# A nanobody against a DUF2442 domain-containing protein

A site that combines a strand with a nearby helix poses a double chemical problem: polar backbone groups need partners when water is displaced, while nonpolar side chains need a surface of matching shape. Here that site belongs to a DUF2442 domain-containing protein from Bacillota, and the binder is a 115-residue nanobody. All structures and outcomes below are computed, and none is measured.

Target sequence: MSNIVSVKPNDDYTLLIELDNRHKIIYDMRPRLQAARFCGLADLNRFKEVKVEHEKTLVWDNLCQITIDEIINMIER

Starting binder: QLQLVESGGGLVQAGGSMRLSCAASRNLSTIPMGWHRQAPGKQRELVAKITEVFWDYADSVKGRFTISRDNTKNTVYLQMNSLKVEDTAVYYCAAYFEEVGQSYWGQGTQVTVSS

Numbering is sequential along each chain and follows no antibody scheme. Replacements are always in the binder, and each variant is compared with the current lead, initially the starting design.

## CDR3 along the target strand

What's the binding verdict on G101N + Q102V + Y104S?

Prediction: Unfavorable, with much weaker binding. In the binder's third variable loop, CDR3, Gly101 makes a backbone hydrogen bond with target Asp28. Binder Gln102 lies against target Tyr27, Ile71 and Ile75 and bonds to the Ile71 backbone, while binder Tyr104 covers target His23, Ile25 and Ile75. The variant cannot be placed reliably, and the three effects cannot be separated.

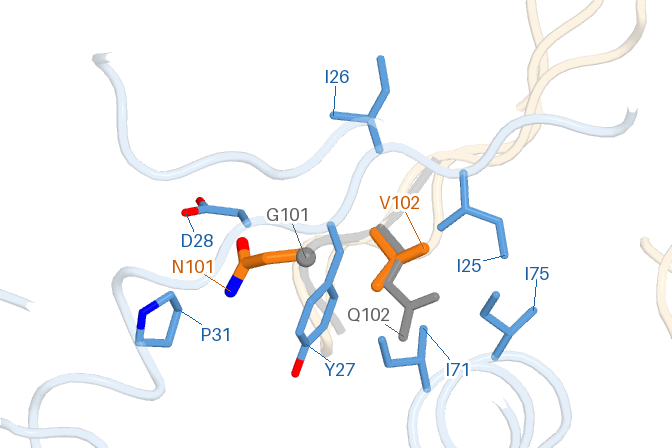
Q102V and G101N near target Tyr27, Asp28, Ile71 and Ile75, with old side chains gray, new ones orange and target residues blue. Dashes in these pictures mark polar contacts in a single prediction; the text follows the consensus of the predictions, so the two can differ.

What impact does Y104V have on binding strength?

Prediction: Binding strength decreases sharply, and no dependable bound arrangement emerges. Valine is nonpolar, but probably too short to span target His23, Ile25 and Ile75 as the tyrosine ring does.

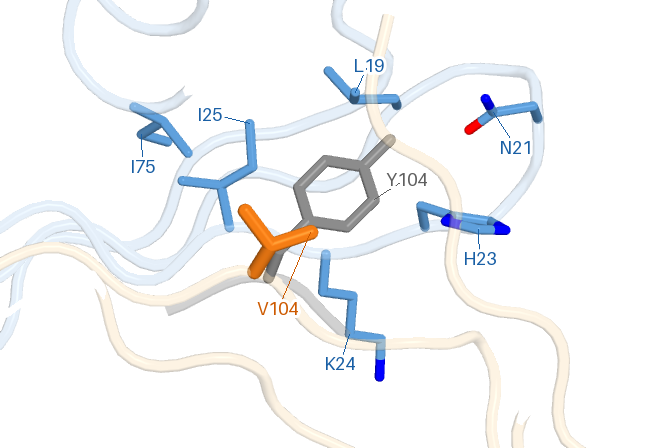
Y104V beside target His23, Ile25 and Ile75.

How does G101I affect complex formation?

Prediction: Complex formation is strongly disfavored. The backbone pairing with target Asp28 gives way to an uncertain docking. Glycine may allow a backbone shape or close approach that branched isoleucine cannot match.

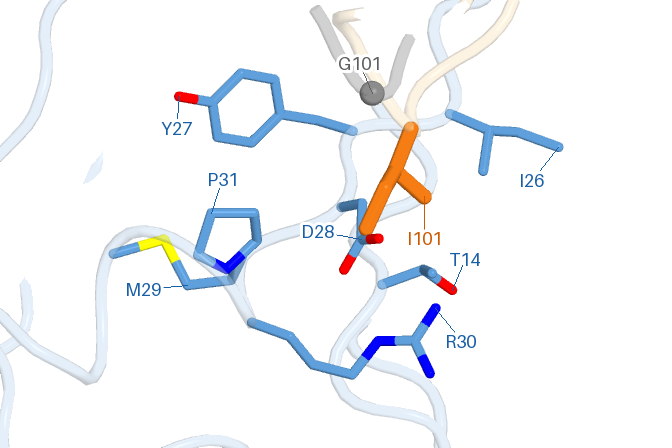
G101I, overlaid on the lead's pose, near target Tyr27, Asp28 and Pro31.

## CDR2 and the strand edge

What effect does F54S have on affinity?

Prediction: Affinity increases, and this variant becomes the current lead. Neither phenylalanine nor serine at this CDR2 position touches the target consistently, so the contacts do not explain the gain.

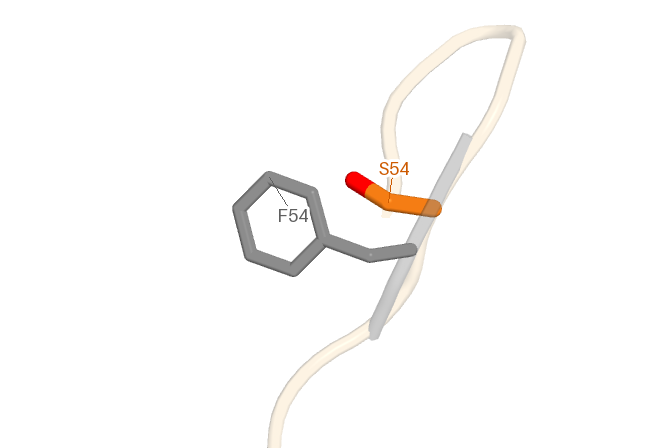
F54S, with no target residue close enough to draw.

Should I prioritize S103H when choosing which binders to make?

Prediction: No, deprioritize it; binding falls steeply. Binder Ser103 pairs backbone to backbone with target Ile26, whereas the histidine variant finds no convincing position. Histidine has the same backbone groups, so its ring presumably disturbs the fit around them.

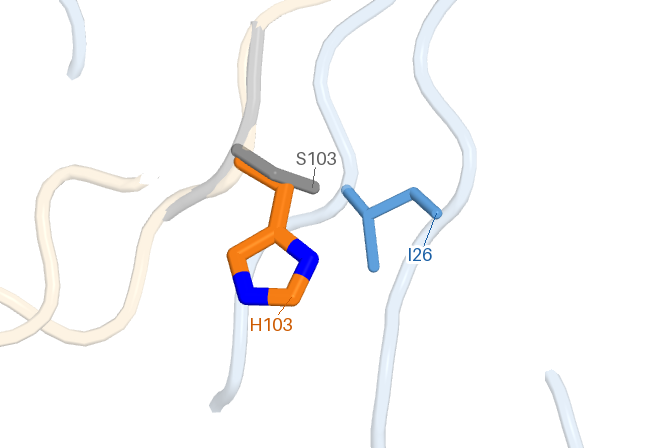
S103H opposite target Ile26.

## Where the target helix meets the strand

Does R26I + F97Y + Q102I give a stronger binder, a weaker binder or no change?

Prediction: A stronger binder, and all three replacements enter the current lead. In CDR1, binder Arg26 gives up its hydrogen bond to the backbone of target Ile75, and isoleucine makes no lasting contact there. In CDR3, Tyr97 rests on target Ile75 as phenylalanine does. Binder Ile102 keeps target Tyr27 and Ile75, trading Ile25 and Ile71, including the hydrogen bond, for Met74. Isoleucine plausibly suits this nonpolar patch, but no single replacement can take the credit.

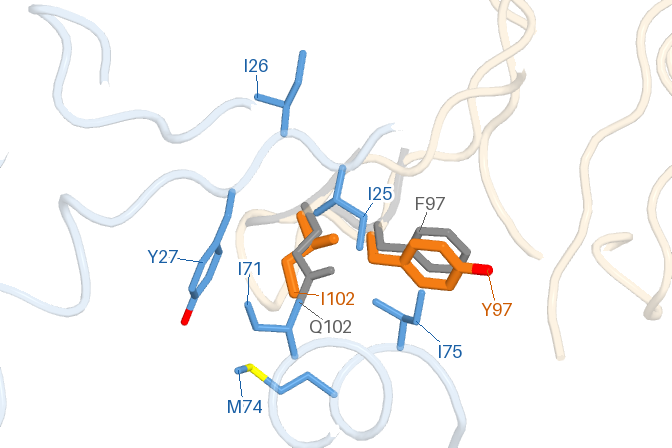
Q102I and F97Y near target Tyr27, Met74 and Ile75.

What's the verdict on G101Y + S103L + Y104W?

Prediction: Unfavorable, with far weaker binding. The replacements enlarge both residues that pair with target Asp28 and Ile26, along with the ring covering target His23, Ile25 and Ile75. No reliable complex results, possibly because the segment becomes crowded.

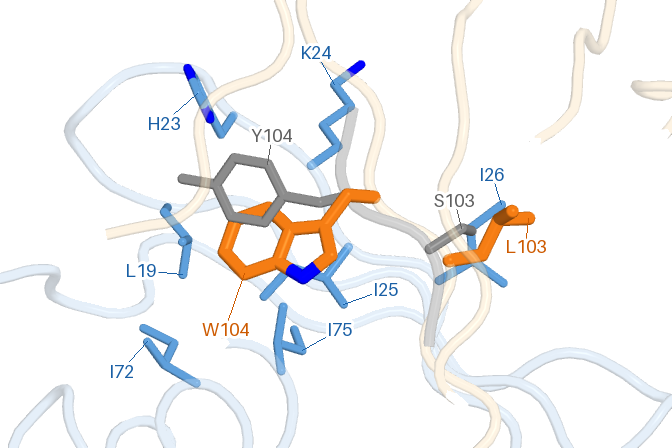
Y104W and S103L near target His23, Ile25, Ile26 and Ile75.

How does V100F + S103Y + Y104F change binding strength?

Prediction: Binding strength decreases greatly. Binder Phe100 keeps valine's contact with target Met74 and adds a backbone hydrogen bond to target Arg32. Binder Tyr103 stays paired with target Ile26 and also leans on it, and framework Leu2 gains a backbone bond to target Glu76. However, binder Phe104 retains only target His23 and Ile25, losing Ile75. That loss or the bulk at binder position 103 may outweigh the additions.

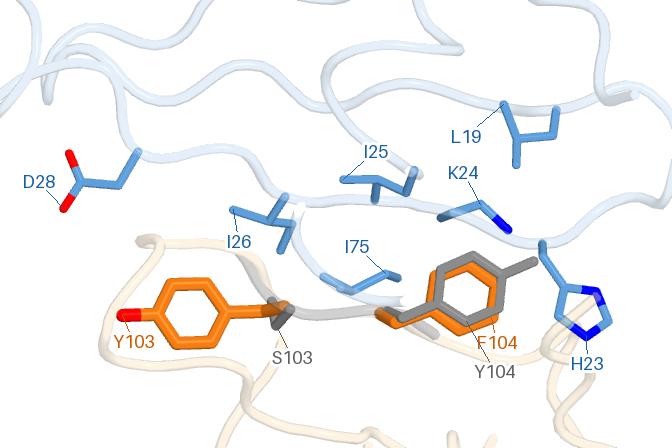
Y104F and S103Y near target His23, Ile25, Ile26 and Ile75.

What does V100I + I102V + S103R do to complex formation?

Prediction: Complex formation is heavily disfavored. Binder Ile100 adds contact with target Ile75 and a backbone bond to target Arg32, while the shorter binder Val102 loses target Met74. Binder Arg103 keeps the strand pairing and lies against target Ile26, and the binder's first two residues gain backbone bonds to target Glu76. Thinner packing at 102 or the loss of serine at 103 could be responsible.

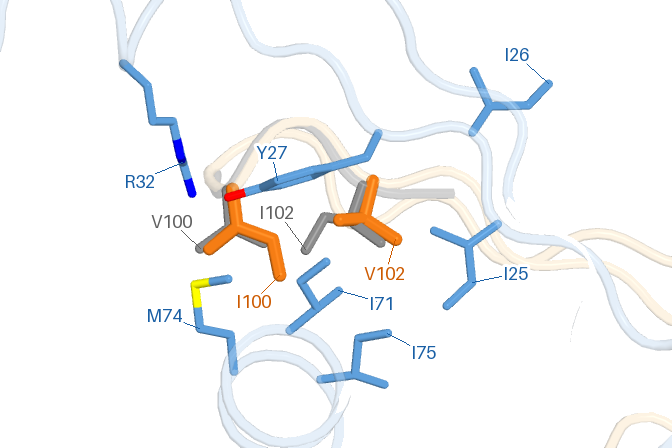
I102V and V100I near target Tyr27, Arg32, Met74 and Ile75.

How does affinity respond to S103D?

Prediction: Affinity decreases sharply. The backbone bond to target Ile26 survives, and binder Leu2 gains one to target Glu76, so lost contacts are no explanation. A carboxylate beside a nonpolar isoleucine may be costly, although the histidine result suggests that charge is not the whole problem.

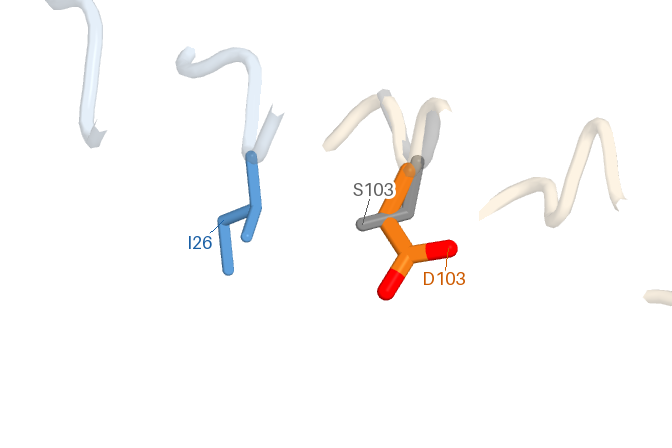
S103D opposite target Ile26.

Should I prioritize Y97F?

Prediction: No particular reason; binding is about the same, and the current lead keeps tyrosine. Either ring rests on target Ile75, suggesting that the hydroxyl matters little here. Binder Leu2 again gains its bond to target Glu76, without evident benefit.

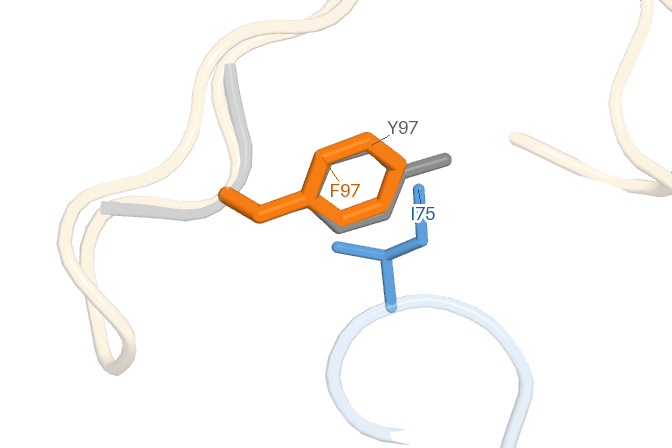
Y97F beside target Ile75.

Where does V100D belong: stronger binder, weaker binder or no change?

Prediction: A much weaker binder. Binder Val100 sits against target Met74, and with aspartate the binder has no well-defined placement. A charged group probably pays too much to shed water beside methionine.

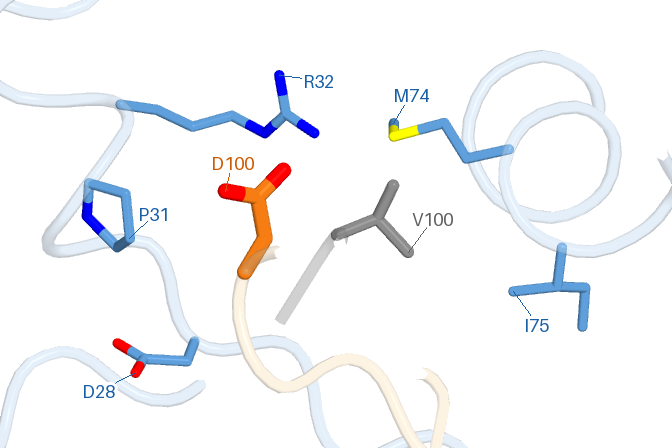
V100D, overlaid on the lead's pose, near target Arg32, Met74 and Ile75.

What's the binding verdict on Y104W alone?

Prediction: Unfavorable, with weaker binding, though the drop is smaller than for valine. Tryptophan keeps target His23, Ile25 and Ile75 and also reaches target Leu19 and Ile72. The wider contact does not account for the decline; perhaps the larger ring fits only with some strain.

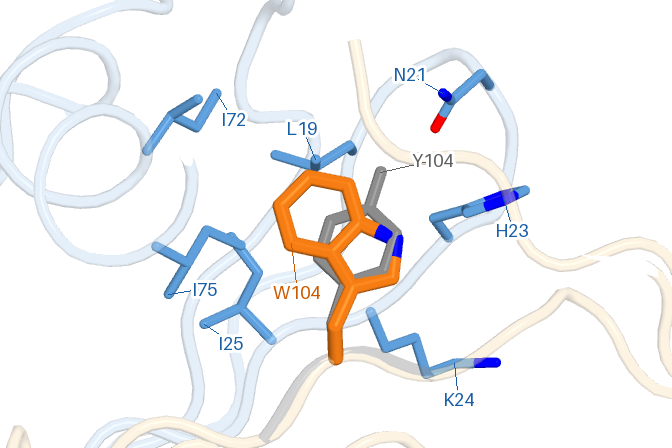
Y104W among target Leu19, His23, Ile25, Ile72 and Ile75.

## CDR3 opposite target Ile26 and Asp28

What impact does Y97L + G101E have on binding strength?

Prediction: Binding strength decreases greatly, and the bound geometry becomes uncertain. Leucine removes the ring resting on target Ile75, while glutamate puts a negative charge opposite target Asp28. Repulsion may contribute, but uncharged isoleucine also fares badly at 101, which points toward the loss of glycine itself.

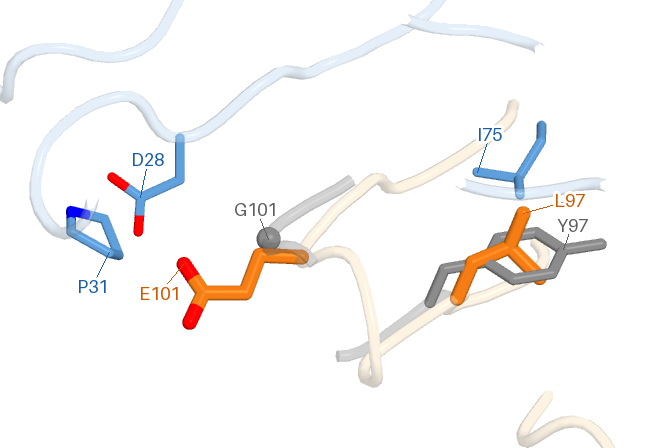
G101E and Y97L, overlaid on the lead's pose, near target Asp28, Pro31 and Ile75.

How does G101M + S103K affect complex formation?

Prediction: Complex formation is strongly disfavored. Both backbone pairings persist, binder Met101 adds packing against target Asp28 and Pro31, and binder Lys103 against target Ile26. Binder Leu2 also bonds to target Glu76. These contacts leave the decline unexplained, though it fits a preference for small residues at both positions.

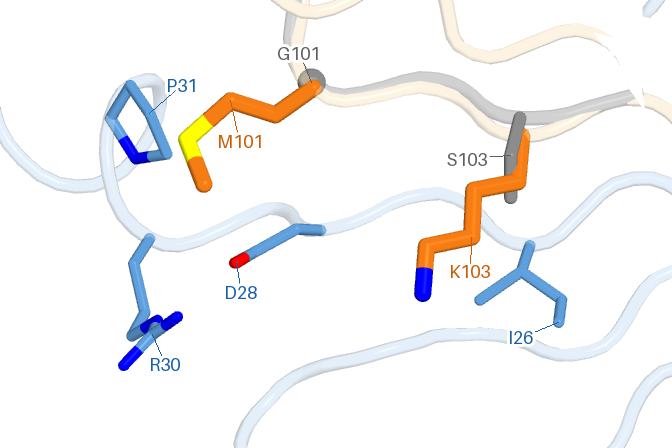
G101M and S103K near target Ile26, Asp28 and Pro31.

What effect does Y97V + G101K + S103F have on affinity?

Prediction: Affinity decreases steeply. The lead's contact with target Ile75 and pairings with target Asp28 and Ile26 give way to a complex too uncertain to interpret. Lysine could in principle attract the aspartate, but any such attraction fails to rescue this combination.

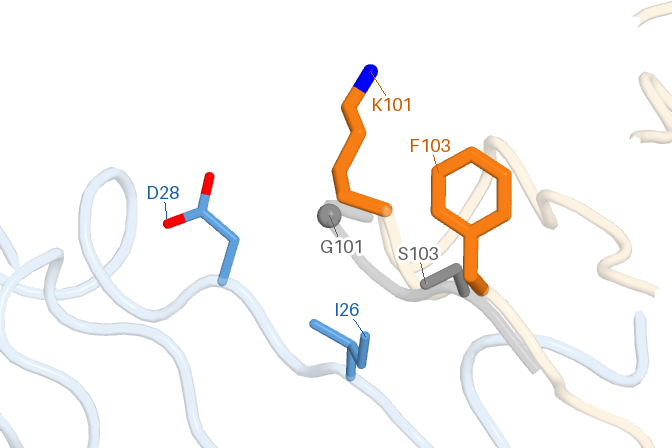
S103F and G101K, overlaid on the lead's pose, near target Ile26 and Asp28.

## Around the target's C-terminus

Should I prioritize I26R + E99D?

Prediction: Yes; binding rises, and this variant becomes the current lead. Arginine returns to binder position 26 and restores the hydrogen bond to the backbone of target Ile75. Binder Asp99 keeps glutamate's salt bridge with target Arg77 on a shorter side chain. The restored bond, a less flexible salt bridge, or both may help.

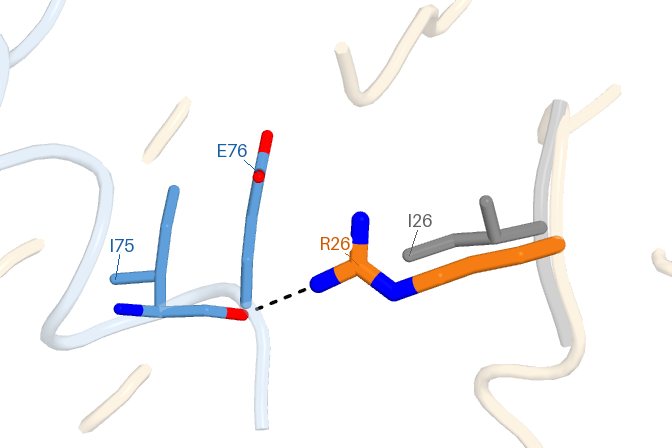
I26R near target Ile75 and Glu76.

Is Y97F + S103R a stronger binder, a weaker binder or no change?

Prediction: A much weaker binder. Binder Phe97 keeps target Ile75 but loses tyrosine's contact with target Arg77, while binder Arg103 stays paired with target Ile26 and now presses against it. Binder Val100 loses a backbone bond to target Arg32, and binder Arg44 comes near the like-charged target Lys24. Since Y97F alone is neutral in the preceding lead, S103R is the likelier cause.

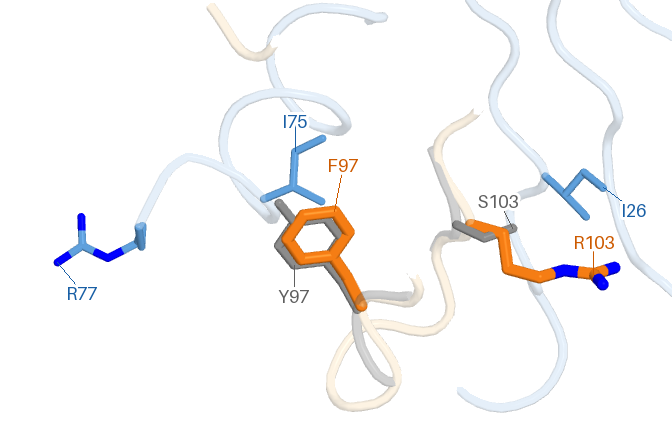
S103R and Y97F near target Ile26, Ile75 and Arg77.

## The whole interface

The best design carries F54S + F97Y + E99D + Q102I and is predicted to bind far better than the start.

Final binder: QLQLVESGGGLVQAGGSMRLSCAASRNLSTIPMGWHRQAPGKQRELVAKITEVSWDYADSVKGRFTISRDNTKNTVYLQMNSLKVEDTAVYYCAAYYEDVGISYWGQGTQVTVSS

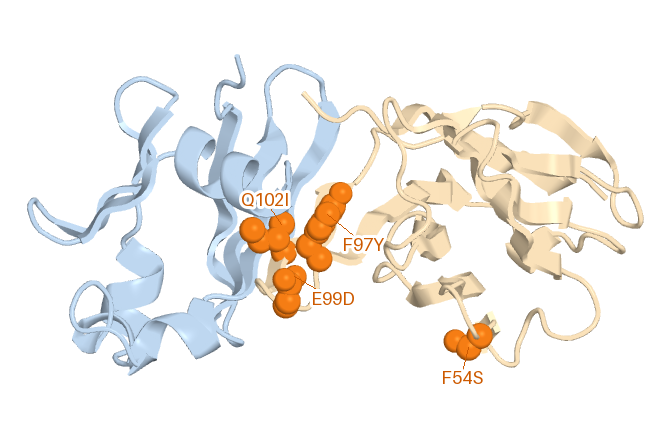
The final complex, with the target pale blue, the binder pale orange and side chains that differ from the start as orange spheres.

The predictions favor a binder whose Gly101, Ser103 and Trp105 pair backbone to backbone with target Asp28, Ile26 and Lys24. Glycine and serine are best kept, since every variant that replaces either fares far worse.

Toward the target helix, the favored binder offers nonpolar Val100 and Ile102, an aromatic ring at 97, and tyrosine at 104 in preference to valine or tryptophan. At the rim, it sets Arg26 against the backbone of target Ile75 and Asp99 against target Arg77, though these two, like Ile102, are supported only in combination. Binder Ser54 is favored without any steady contact.

The predictions argue against added bulk or charge at 101 and 103, aspartate at 100, and choosing a variant merely because it touches more of the target.